Student: My target is a cyclase family protein from Bacillota, and the sequence may be just one domain of it. I also have a 74-residue minibinder as a starting design.
Target sequence: MIYDLTWPLHDQMAVYPGDPACQIGRIHTHEKDGVQLTHIALGCHTGTHLDVPRHFVASGQAIESIPLDRFIGPASVIAVPWQPDQPLDLEKADWSGYQHGDFVLLSTDWEHRGDTSAFFQDIPSFAAGTSELLIKKGVRLFGLDLPTVREVVRPGFDKRHMHRTILGNGMIIVESLANLSKLVGKRVWFSAAPLLIPGSDGSPVRAYAQELH
Starting binder: NAFDELNALFGKAYEELLAIPQATEADLKALEKAFDKENDKLEANISNPSFDVEKMKAEVQAFLDAFLAEIRSR

A model of the two together, with the target as the first chain:
């Protein structure tokens, strides 16, 4: 069975604050033109999408430099449910099914906010040290049901720390995944292949998974 | 850049908060929430040519001064 892990794109959908609007329109319609043709304009970080190192690292790889097998492969699905005023603590997650070299897909229950503006409000942070934990586990792709990654920084403050650290390590991030709660505790064949956009820092994707036995 | 400047303003306030003997964990959490709110506001507005970063910095500094003064006065 193939699980679709992708939020649909809608005209004027909610986006991360400050990001480009998502515009979807019919240039031609069957009624007027005898053919339908759709035009889209969106940011590369709209909806279910991936980040590559160029997003936060000036010298980092862009889309065209990354081999396709960095976006497709075995993944372990783990859970850390979101709780008010509590950092997400990946050390407390069940890693027993994790195999070294797997992608990691994290279910936080944030997907229950859907594709509304609430999805982008009060986004939880990960516990301090989460970036280092992912790097030490050898994670090559980190996918999750949050619209961004944030980590508690001590001492000080820096909401961009997690992106810089894990993208700086060469890790790929897949944000705003849907339906991960259905796969918690499973190992899957995951795909989030990007559009081949030379120079890009990210891409919308059609993300999907198939259970591995 | 403006994100580094915001980080620095709040980082200094964090150091000052830790030096106040009566400061509590609730005060630290309040500072964290204030930072999150201002960072989100900056992210939402950084590409807007009408957004006045210097005004934001002044308003943030005034907030931080009042926040620390209240705690010191306990």
């Amino acid at each position: 069975m193939i699980y679709d892990l992708t939020w649909p794109l809608h005209d004027q959908m909610a986006v991360y604050p400050g990001d480009p609007a998502c515009q979807i329109g019919r240039i031609h319609t069957h009624e007027k033109d005898g053919v339908q043709l759709t035009h889209i304009a969106l940011g590369c970080h709209t909806g279910t999408h991936l980040d590559v190192p160029r997003h936060f690292v000036a010298s980092g790889q862009a889309i065209e430099s990354i081999p396709l097998d960095r976006f497709i492969g075995p993944a372990s699905v783990i859970a850390v449910p979101w709780q008010p005023d509590q950092p997400l603590d990946l050390e407390k997650a069940d890693w027993s099914g994790y195999q070294h070299g797997d992608f990691v897909l994290l279910s936080t229950d944030w997907e229950h906010r859907g594709d509304t503006s609430a999805f982008f409000q009060d986004i939880p942070s990960f516990a301090a040290g989460t970036s280092e934990l992912l790097i030490k586990k050898g994670v090559r792709l980190f996918g999750l049901d949050l619209p961004t990654v944030r980590e508690v920084v001590r001492p000080g403050f820096d909401k961009r720390h997690m992106h810089r650290t894990i993208l700086g390590n060469g890790m790929i991030i897949v944000e705003s995944l849907a339906n991960l709660s259905k796969l918690v505790g499973k190992r899957v064949w995951f795909s989030a292949a990007p559009l081949l956009i030379p120079g890009s820092d990210g891409s919308p994707v059609r993300a999907y998974a198939q259970e591995l036995h | 850049n403006a994100f580094d400047e915001l980080n620095a303003l709040f980082g200094k306030a964090y150091e000052e908060l830790l030096a106040i003997p009566q400061a509590t964990e609730a005060d630290l959490k309040a500072l964290e929430k204030a930072f999150d709110k201002e960072n989100d506001k900056l992210e939402a507005n950084i590409s807007n040519p009408s957004f006045d970063v210097e005004k934001m910095k002044a308003e943030v500094q005034a907030f931080l001064d009042a926040f620390l003064a209240e705690i010191r006065s306990r």
How does the binder sit?

Tutor: First, a caution: every structure and every outcome we discuss comes from a structure prediction model, and no experiment has confirmed any of it. In the model, the binder lays two helices against target loops rich in positive charge, mainly Arg150 to Lys159, with Arg160 just beyond. From helix 1, Phe3 rests on the target's Arg160, Asn7 hydrogen-bonds to Asp158, and Phe10 and Tyr14 lean on Phe157. From helix 2, Leu31 and Phe35 also meet Phe157, Glu32 pairs with Arg154, Asp36 with Lys159, and Asp40 with Arg150 and Lys159. Glu43 hydrogen-bonds to Tyr16.

Student: Take p.Phe3Tyr with p.Phe35Met. Phe3 lies on the target's Arg160, and Phe35 on Phe157 and Lys159. What's the binding outcome of this pair?

Tutor: A large predicted reduction, so the starting design remains the current lead. The model finds no reliable placement for this mutant, so there are no new contacts to read. Met35 gives up an aromatic ring beside Phe157, which may matter, but the two substitutions came together and can't be separated here.

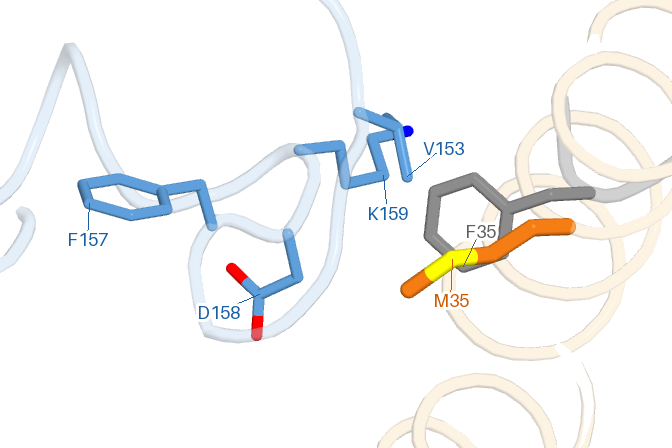
Close-up of p.Phe35Met, with the old side chain in gray, the new one in orange and the target's Val153, Phe157, Asp158 and Lys159 in blue. Only one of the repeated predictions is pictured each time, with dashes for its possible hydrogen bonds; a bond that most other predictions lack is treated as absent in the text.

Student: Next, p.Leu28Met plus p.Asp40Tyr. Leu28 only grazes the target's Arg154, while Asp40 forms salt bridges with Arg150 and Lys159. I'm curious whether this leaves the target bound more firmly than the current lead does.

Tutor: No, much less firmly, by prediction, and the lead stays. Again the modelled pose is too uncertain to interpret. Tyrosine has no negative charge to offer Arg150 and Lys159, so losing Asp40 is a plausible cause, though Met28 changed too.

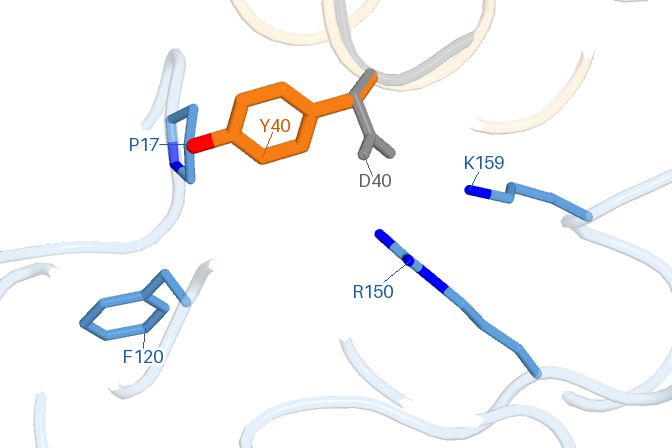
Close-up of p.Asp40Tyr laid onto the earlier design's pose, with the target's Pro17, Phe120, Arg150 and Lys159.

Student: Glu43, near the end of helix 2, touches and hydrogen-bonds to the target's Tyr16. So if I introduce p.Glu43Tyr along with p.Phe3Gly, which removes the side chain resting on Arg160, does binding go down?

Tutor: Yes, it is predicted to drop a long way, and neither change is kept. No trustworthy pose emerges. Glycine has no side chain to cover Arg160, and tyrosine lacks glutamate's charge; either loss could contribute, and this mutant can't apportion the blame.

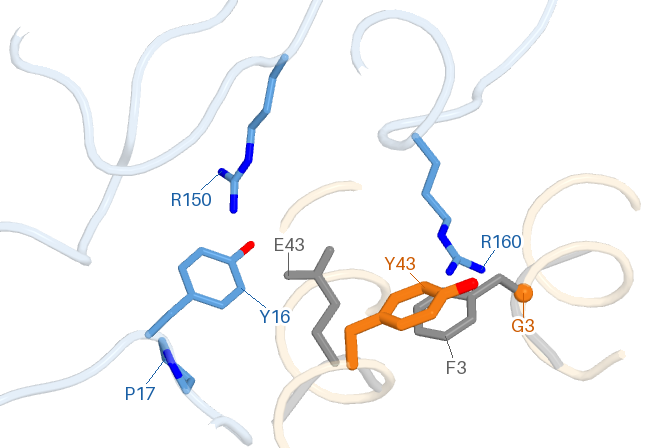
Close-up of p.Glu43Tyr and p.Phe3Gly laid onto the earlier design's pose, with the target's Tyr16, Pro17, Arg150 and Arg160.

Student: Now a single substitution, p.Asn7Ala. Asn7 sits in helix 1, against the target's Phe157 and Asp158, with a hydrogen bond to Asp158. Does it favour or disfavour binding?

Tutor: It disfavours predicted binding, clearly though less drastically than the earlier mutants, so Asn7 stays. The model commits to no pose here either. Alanine's side chain can't hydrogen-bond, which probably explains the loss, and here no second change clouds the picture.

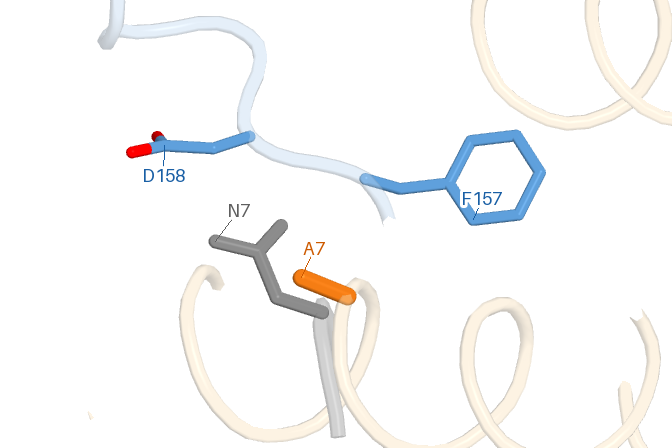
Close-up of p.Asn7Ala, with the target's Phe157 and Asp158.

Student: Back to helix 2, with p.Phe35Tyr and p.Asn39Asp. Phe35 covers the target's Phe157 and Lys159, and Asn39 touches Lys159. Might this make a weaker binder of the target?

Tutor: Not weaker; much stronger, the model predicts, and this mutant becomes the current lead. Tyr35 keeps the old contacts and adds a side-chain hydrogen bond to the backbone of Lys159. Asp39 still touches Lys159 and gains a salt bridge with Arg160, as does Glu43. An added polar group and an added negative charge both suit this basic patch, but their shares are unknown.

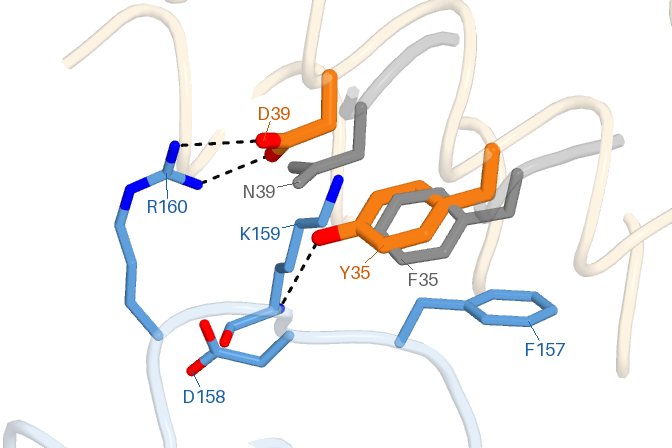
Close-up of p.Phe35Tyr and p.Asn39Asp, with the target's Phe157, Asp158, Lys159 and Arg160.

Student: My supervisor asked me to check p.Tyr35Met with p.Asp36Glu. Tyr35 has the contacts you just described, and Asp36 makes a hydrogen bond to Lys159 through its own backbone. Is that a better binder than the current lead?

Tutor: No, it's predicted to be a far poorer one, so Tyr35 and Asp36 remain. The pose can't be trusted, so the contacts explain little. Glu36 preserves the charge, whereas Met35 loses both the ring and the hydrogen bond, which makes position 35 the likelier culprit without proving it.

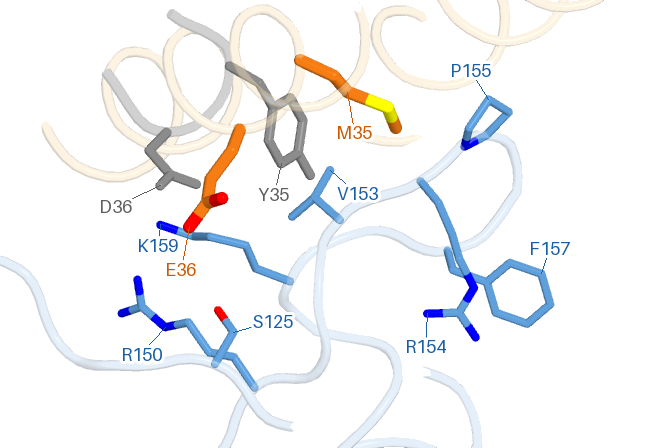
Close-up of p.Tyr35Met and p.Asp36Glu, with the target's Ser125, Arg150, Val153, Arg154, Pro155, Phe157 and Lys159.

Student: In helix 1, Phe10 rests on the target's Phe157, and Tyr14 on Pro155, Gly156 and Phe157. What's the binding outcome of p.Phe10Val with p.Tyr14Arg?

Tutor: A large predicted reduction; the lead is unchanged. Val10 still meets Phe157, and Arg14 spans Arg154 to Phe157, so contact survives. But Arg14 brings a positive charge close to the target's Arg154, and that repulsion may hurt. The smaller Val10 could add to it.

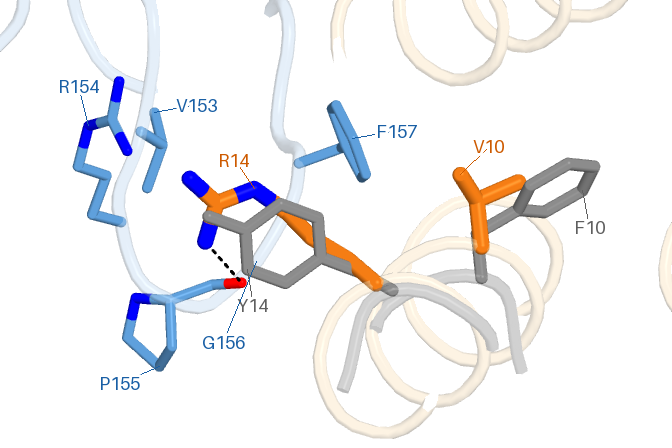
Close-up of p.Tyr14Arg and p.Phe10Val, with the target's Val153, Arg154, Pro155, Gly156 and Phe157.

Student: I'd appreciate your insight on p.Glu32Lys with p.Glu43Ile. Glu32 pairs with the target's Arg154 and touches Phe157; Glu43 pairs with Arg160. Is the target held more firmly than by the current lead?

Tutor: No, less firmly, by a plain margin in the prediction, and both glutamates stay. Lys32 keeps Phe157 but not the salt bridge, and Ile43 just brushes Pro17 and Arg160. Asp39 picks up a salt bridge with Lys159, evidently not enough. Removing two negative charges from a basic surface is the probable reason.

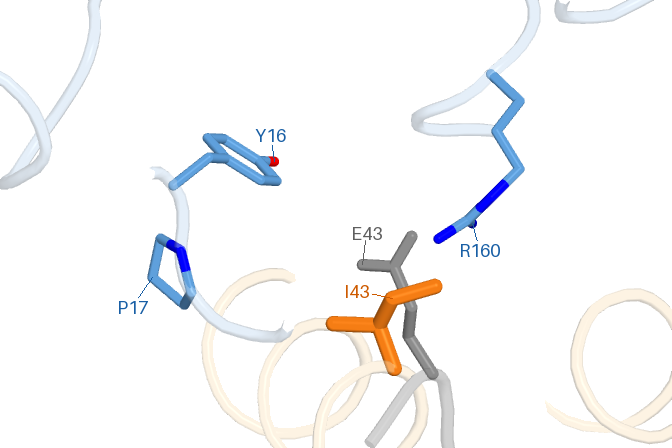
Close-up of p.Glu43Ile, with the target's Tyr16, Pro17 and Arg160.

Student: So if I introduce p.Glu32Lys with p.Asp39Asn instead, does binding go down? Asp39 currently touches Lys159 and pairs with Arg160.

Tutor: Yes, it is expected to drop sharply, and neither change is adopted. Lys32 still touches Phe157 and Asn39 still touches Lys159, but the salt bridges to Arg154 and Arg160 are gone, including the one from Glu43. Charge loss is again the likely theme, shared between two positions.

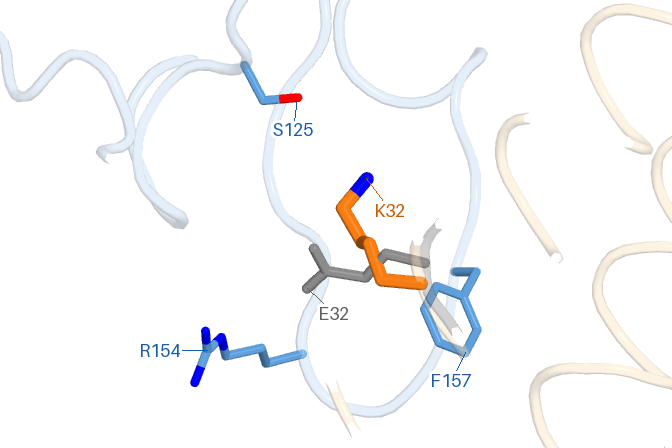
Close-up of p.Glu32Lys, with the target's Ser125, Arg154 and Phe157.

Student: Please comment on whether p.Phe3Tyr with p.Tyr14Trp favours or disfavours binding. Phe3 sits on the target's Arg160, and Tyr14 on Pro155, Gly156 and Phe157.

Tutor: It does neither, as far as the model can tell, so the lead stands as it was. Tyr3 still covers Arg160. Trp14 meets Arg154 and Phe157 instead, and Asn7 loses its hydrogen bond to Asp158. Both new residues are aromatic like the old ones, which may be why so little changes.

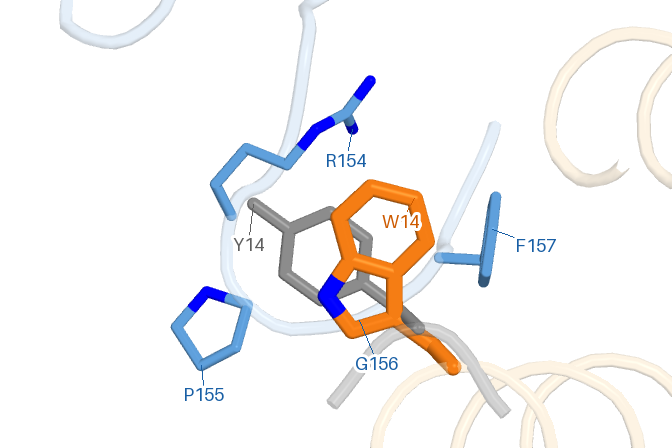
Close-up of p.Tyr14Trp, with the target's Arg154, Pro155, Gly156 and Phe157.

Student: I was wondering whether p.Glu32Leu, alone, makes this a weaker binder of the target. Glu32 still has its Arg154 salt bridge and Phe157 contact.

Tutor: Yes, a much weaker binder, by prediction, and Glu32 stays. The whole pose shifts: Leu32 skims Val153, Arg154 and Pro155, Asn7 loses Phe157 and Asp158, and the binder's Asp4 ends up near Asp158, which has the same charge. Leucine can't pair with Arg154, and that is the simplest explanation.

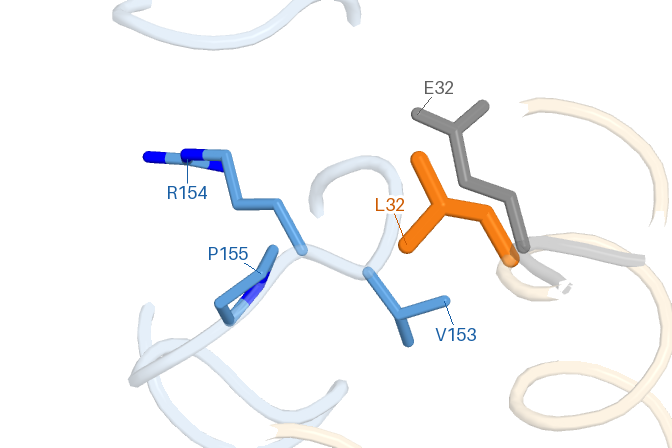
Close-up of p.Glu32Leu, with the old binder laid onto the new pose and the target's Val153, Arg154 and Pro155.

Student: My supervisor would like p.Phe3Tyr checked by itself, at the spot facing the target's Arg160. Is it a better binder than the current lead?

Tutor: No, they're predicted to be on par, and Phe3 stays for now. Tyr3 rests on Arg160 just as Phe3 did. One aromatic ring seems to serve as well as the other.

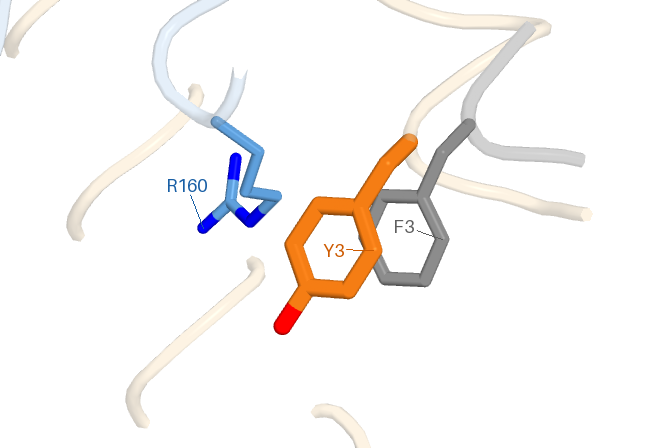
Close-up of p.Phe3Tyr, with the target's Arg160.

Student: What's the binding outcome of p.Tyr14Gln, then? It replaces the ring lying on Pro155, Gly156 and Phe157.

Tutor: A clear predicted improvement, and Gln14 joins the current lead. Its side chain hydrogen-bonds to the backbone of Gly156 and still touches Phe157. That new bond may help, but the contacts don't fully account for the gain, because Asn7's hydrogen bond to Asp158 and Glu32's salt bridge with Arg154 both disappear.

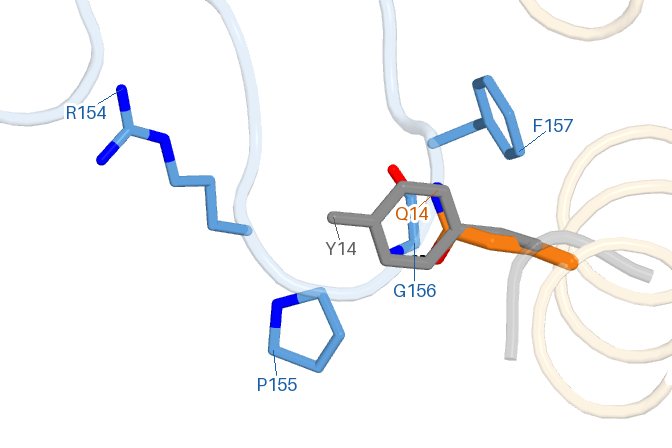
Close-up of p.Tyr14Gln, with the target's Arg154, Pro155, Gly156 and Phe157.

Student: I'm curious about p.Phe3Tyr combined with p.Asp36Val. Asp36 touches the target's Lys159, with a salt bridge and a backbone hydrogen bond. Is the target bound more firmly than by the current lead?

Tutor: Yes, more firmly, by a clear predicted margin, so Tyr3 and Val36 are both carried forward. Val36 itself hardly meets Arg150 and Lys159. The gains lie around Arg154, which now has salt bridges from Glu25 and Glu32 and contact with Leu28. Why the swap produces them isn't evident. Tyr3 was neutral alone in an earlier lead, which points towards Val36 without settling it.

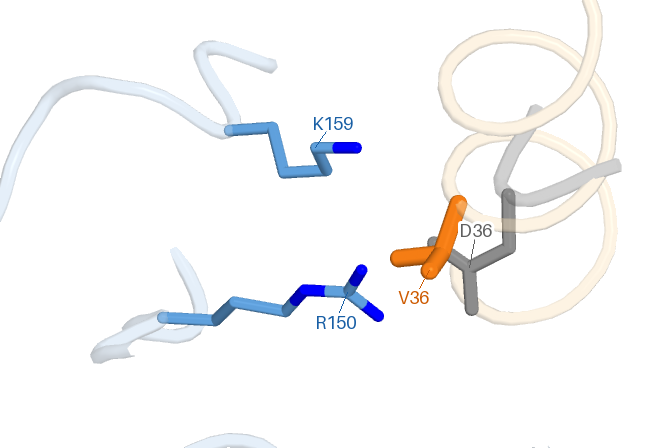
Close-up of p.Asp36Val, with the target's Arg150 and Lys159.

Student: So if I introduce p.Leu31Tyr and p.Glu32Phe, does binding go down? Leu31 touches the target's Phe157, and Glu32 also pairs with Arg154.

Tutor: Yes, a steep drop is predicted, and the lead holds. Tyr31 finds no lasting partner on the target. Phe32 lies over Val153, Arg154 and Pro155, while Asn7 and Phe10 both lose Phe157. Phe32 can't replace glutamate's charge, a likely factor, though bulkier Tyr31 may share the blame.

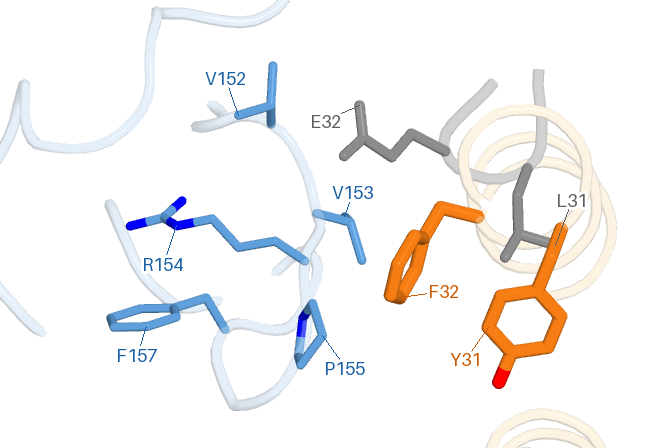
Close-up of p.Glu32Phe and p.Leu31Tyr, with the target's Val152, Val153, Arg154, Pro155 and Phe157.

Student: Does p.Tyr35His with p.Glu43Asp favour or disfavour binding? Tyr35 covers Phe157, Asp158 and Lys159 and bonds to the Lys159 backbone; Glu43 reaches the target's Tyr16, Lys159 and Arg160.

Tutor: It strongly disfavours binding in the prediction, so both residues remain. The model offers no dependable pose. Histidine's ring is smaller than tyrosine's, and aspartate, though still acidic, is shorter than glutamate; either could cost contacts, and we can't tell which does.

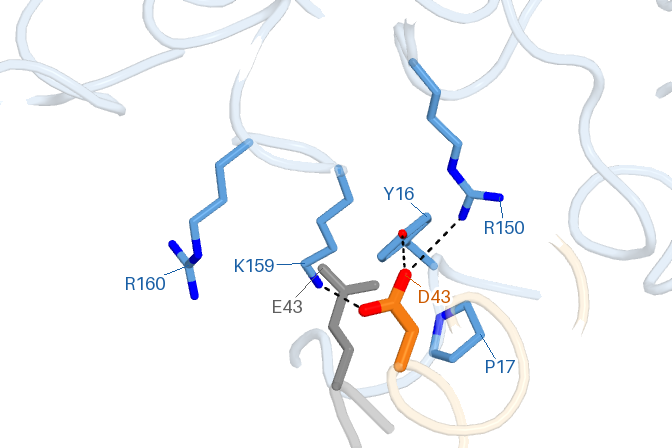
Close-up of p.Glu43Asp, with the target's Tyr16, Pro17, Arg150, Lys159 and Arg160.

Student: Would p.Glu32Asp, which keeps the charge facing Arg154, make this a weaker binder of the target?

Tutor: Yes, a far weaker one, the model predicts, and Glu32 is retained. The pose shifts. Asp32 pairs with Arg150 and hydrogen-bonds to Ser125 and the Val153 backbone, yet Asn7 and Phe10 lose Phe157 and Gln14 loses Gly156. The shorter side chain probably can't serve the original arrangement, and new contacts at one position don't make up for it.

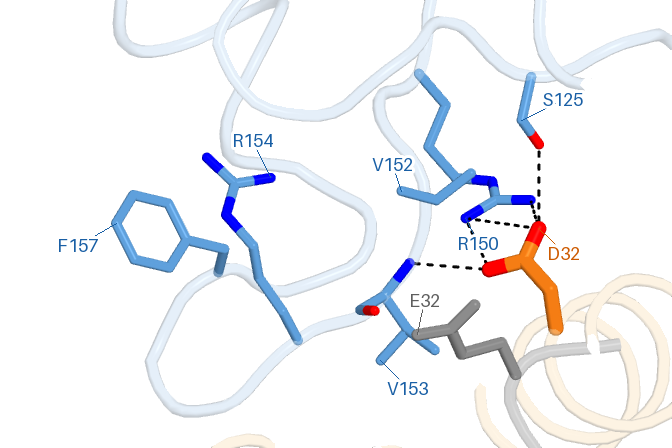
Close-up of p.Glu32Asp, with the target's Ser125, Arg150, Val152, Val153, Arg154 and Phe157.

Student: Which design comes out on top overall?

Tutor: The one carrying Tyr3, Gln14, Tyr35, Val36 and Asp39, predicted to bind far better than the starting design.
Final binder: NAYDELNALFGKAQEELLAIPQATEADLKALEKAYVKEDDKLEANISNPSFDVEKMKAEVQAFLDAFLAEIRSR

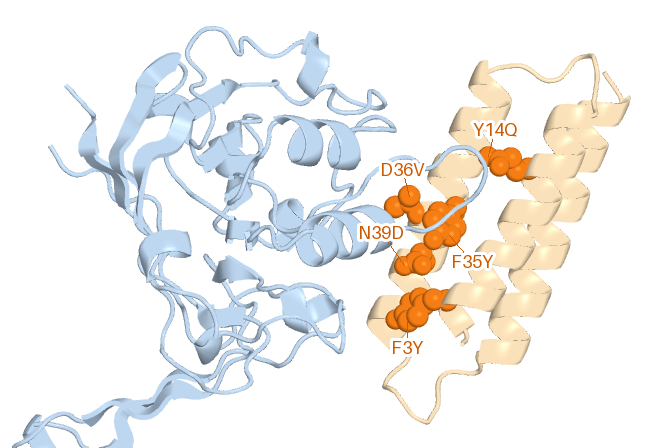
The whole final complex, with the target in pale blue, the binder in pale orange and the side chains that differ from the start as orange spheres.

Student: So what does this target want from a binder?

Tutor: The predictions favor acidic side chains facing its arginines and lysines. Position 32 is the clearest case: glutamate is preferred, and leucine or even aspartate alone costs a lot. Asp39, Asp40 and Glu43 fit the same pattern, but they were tested only in pairs, so their separate weights are uncertain. Acid isn't needed everywhere, since Val36 appears in the best design.

Around the target's Phe157, keep Leu31 and Phe10, with the caution that their replacements were also paired. At 35, tyrosine looks best, combining a ring with a hydrogen bond; methionine and histidine appeared only in losing pairs. At 7, keep asparagine, because alanine alone weakens predicted binding. At 14, glutamine beats tyrosine. At 3, either phenylalanine or tyrosine covers Arg160.

As for what to avoid, the predictions speak against putting positive charge near Arg154, exchanging Glu32 for anything tried so far, and judging a mutant by its number of new contacts. Whether any of these designs truly binds is still an open question for experiment.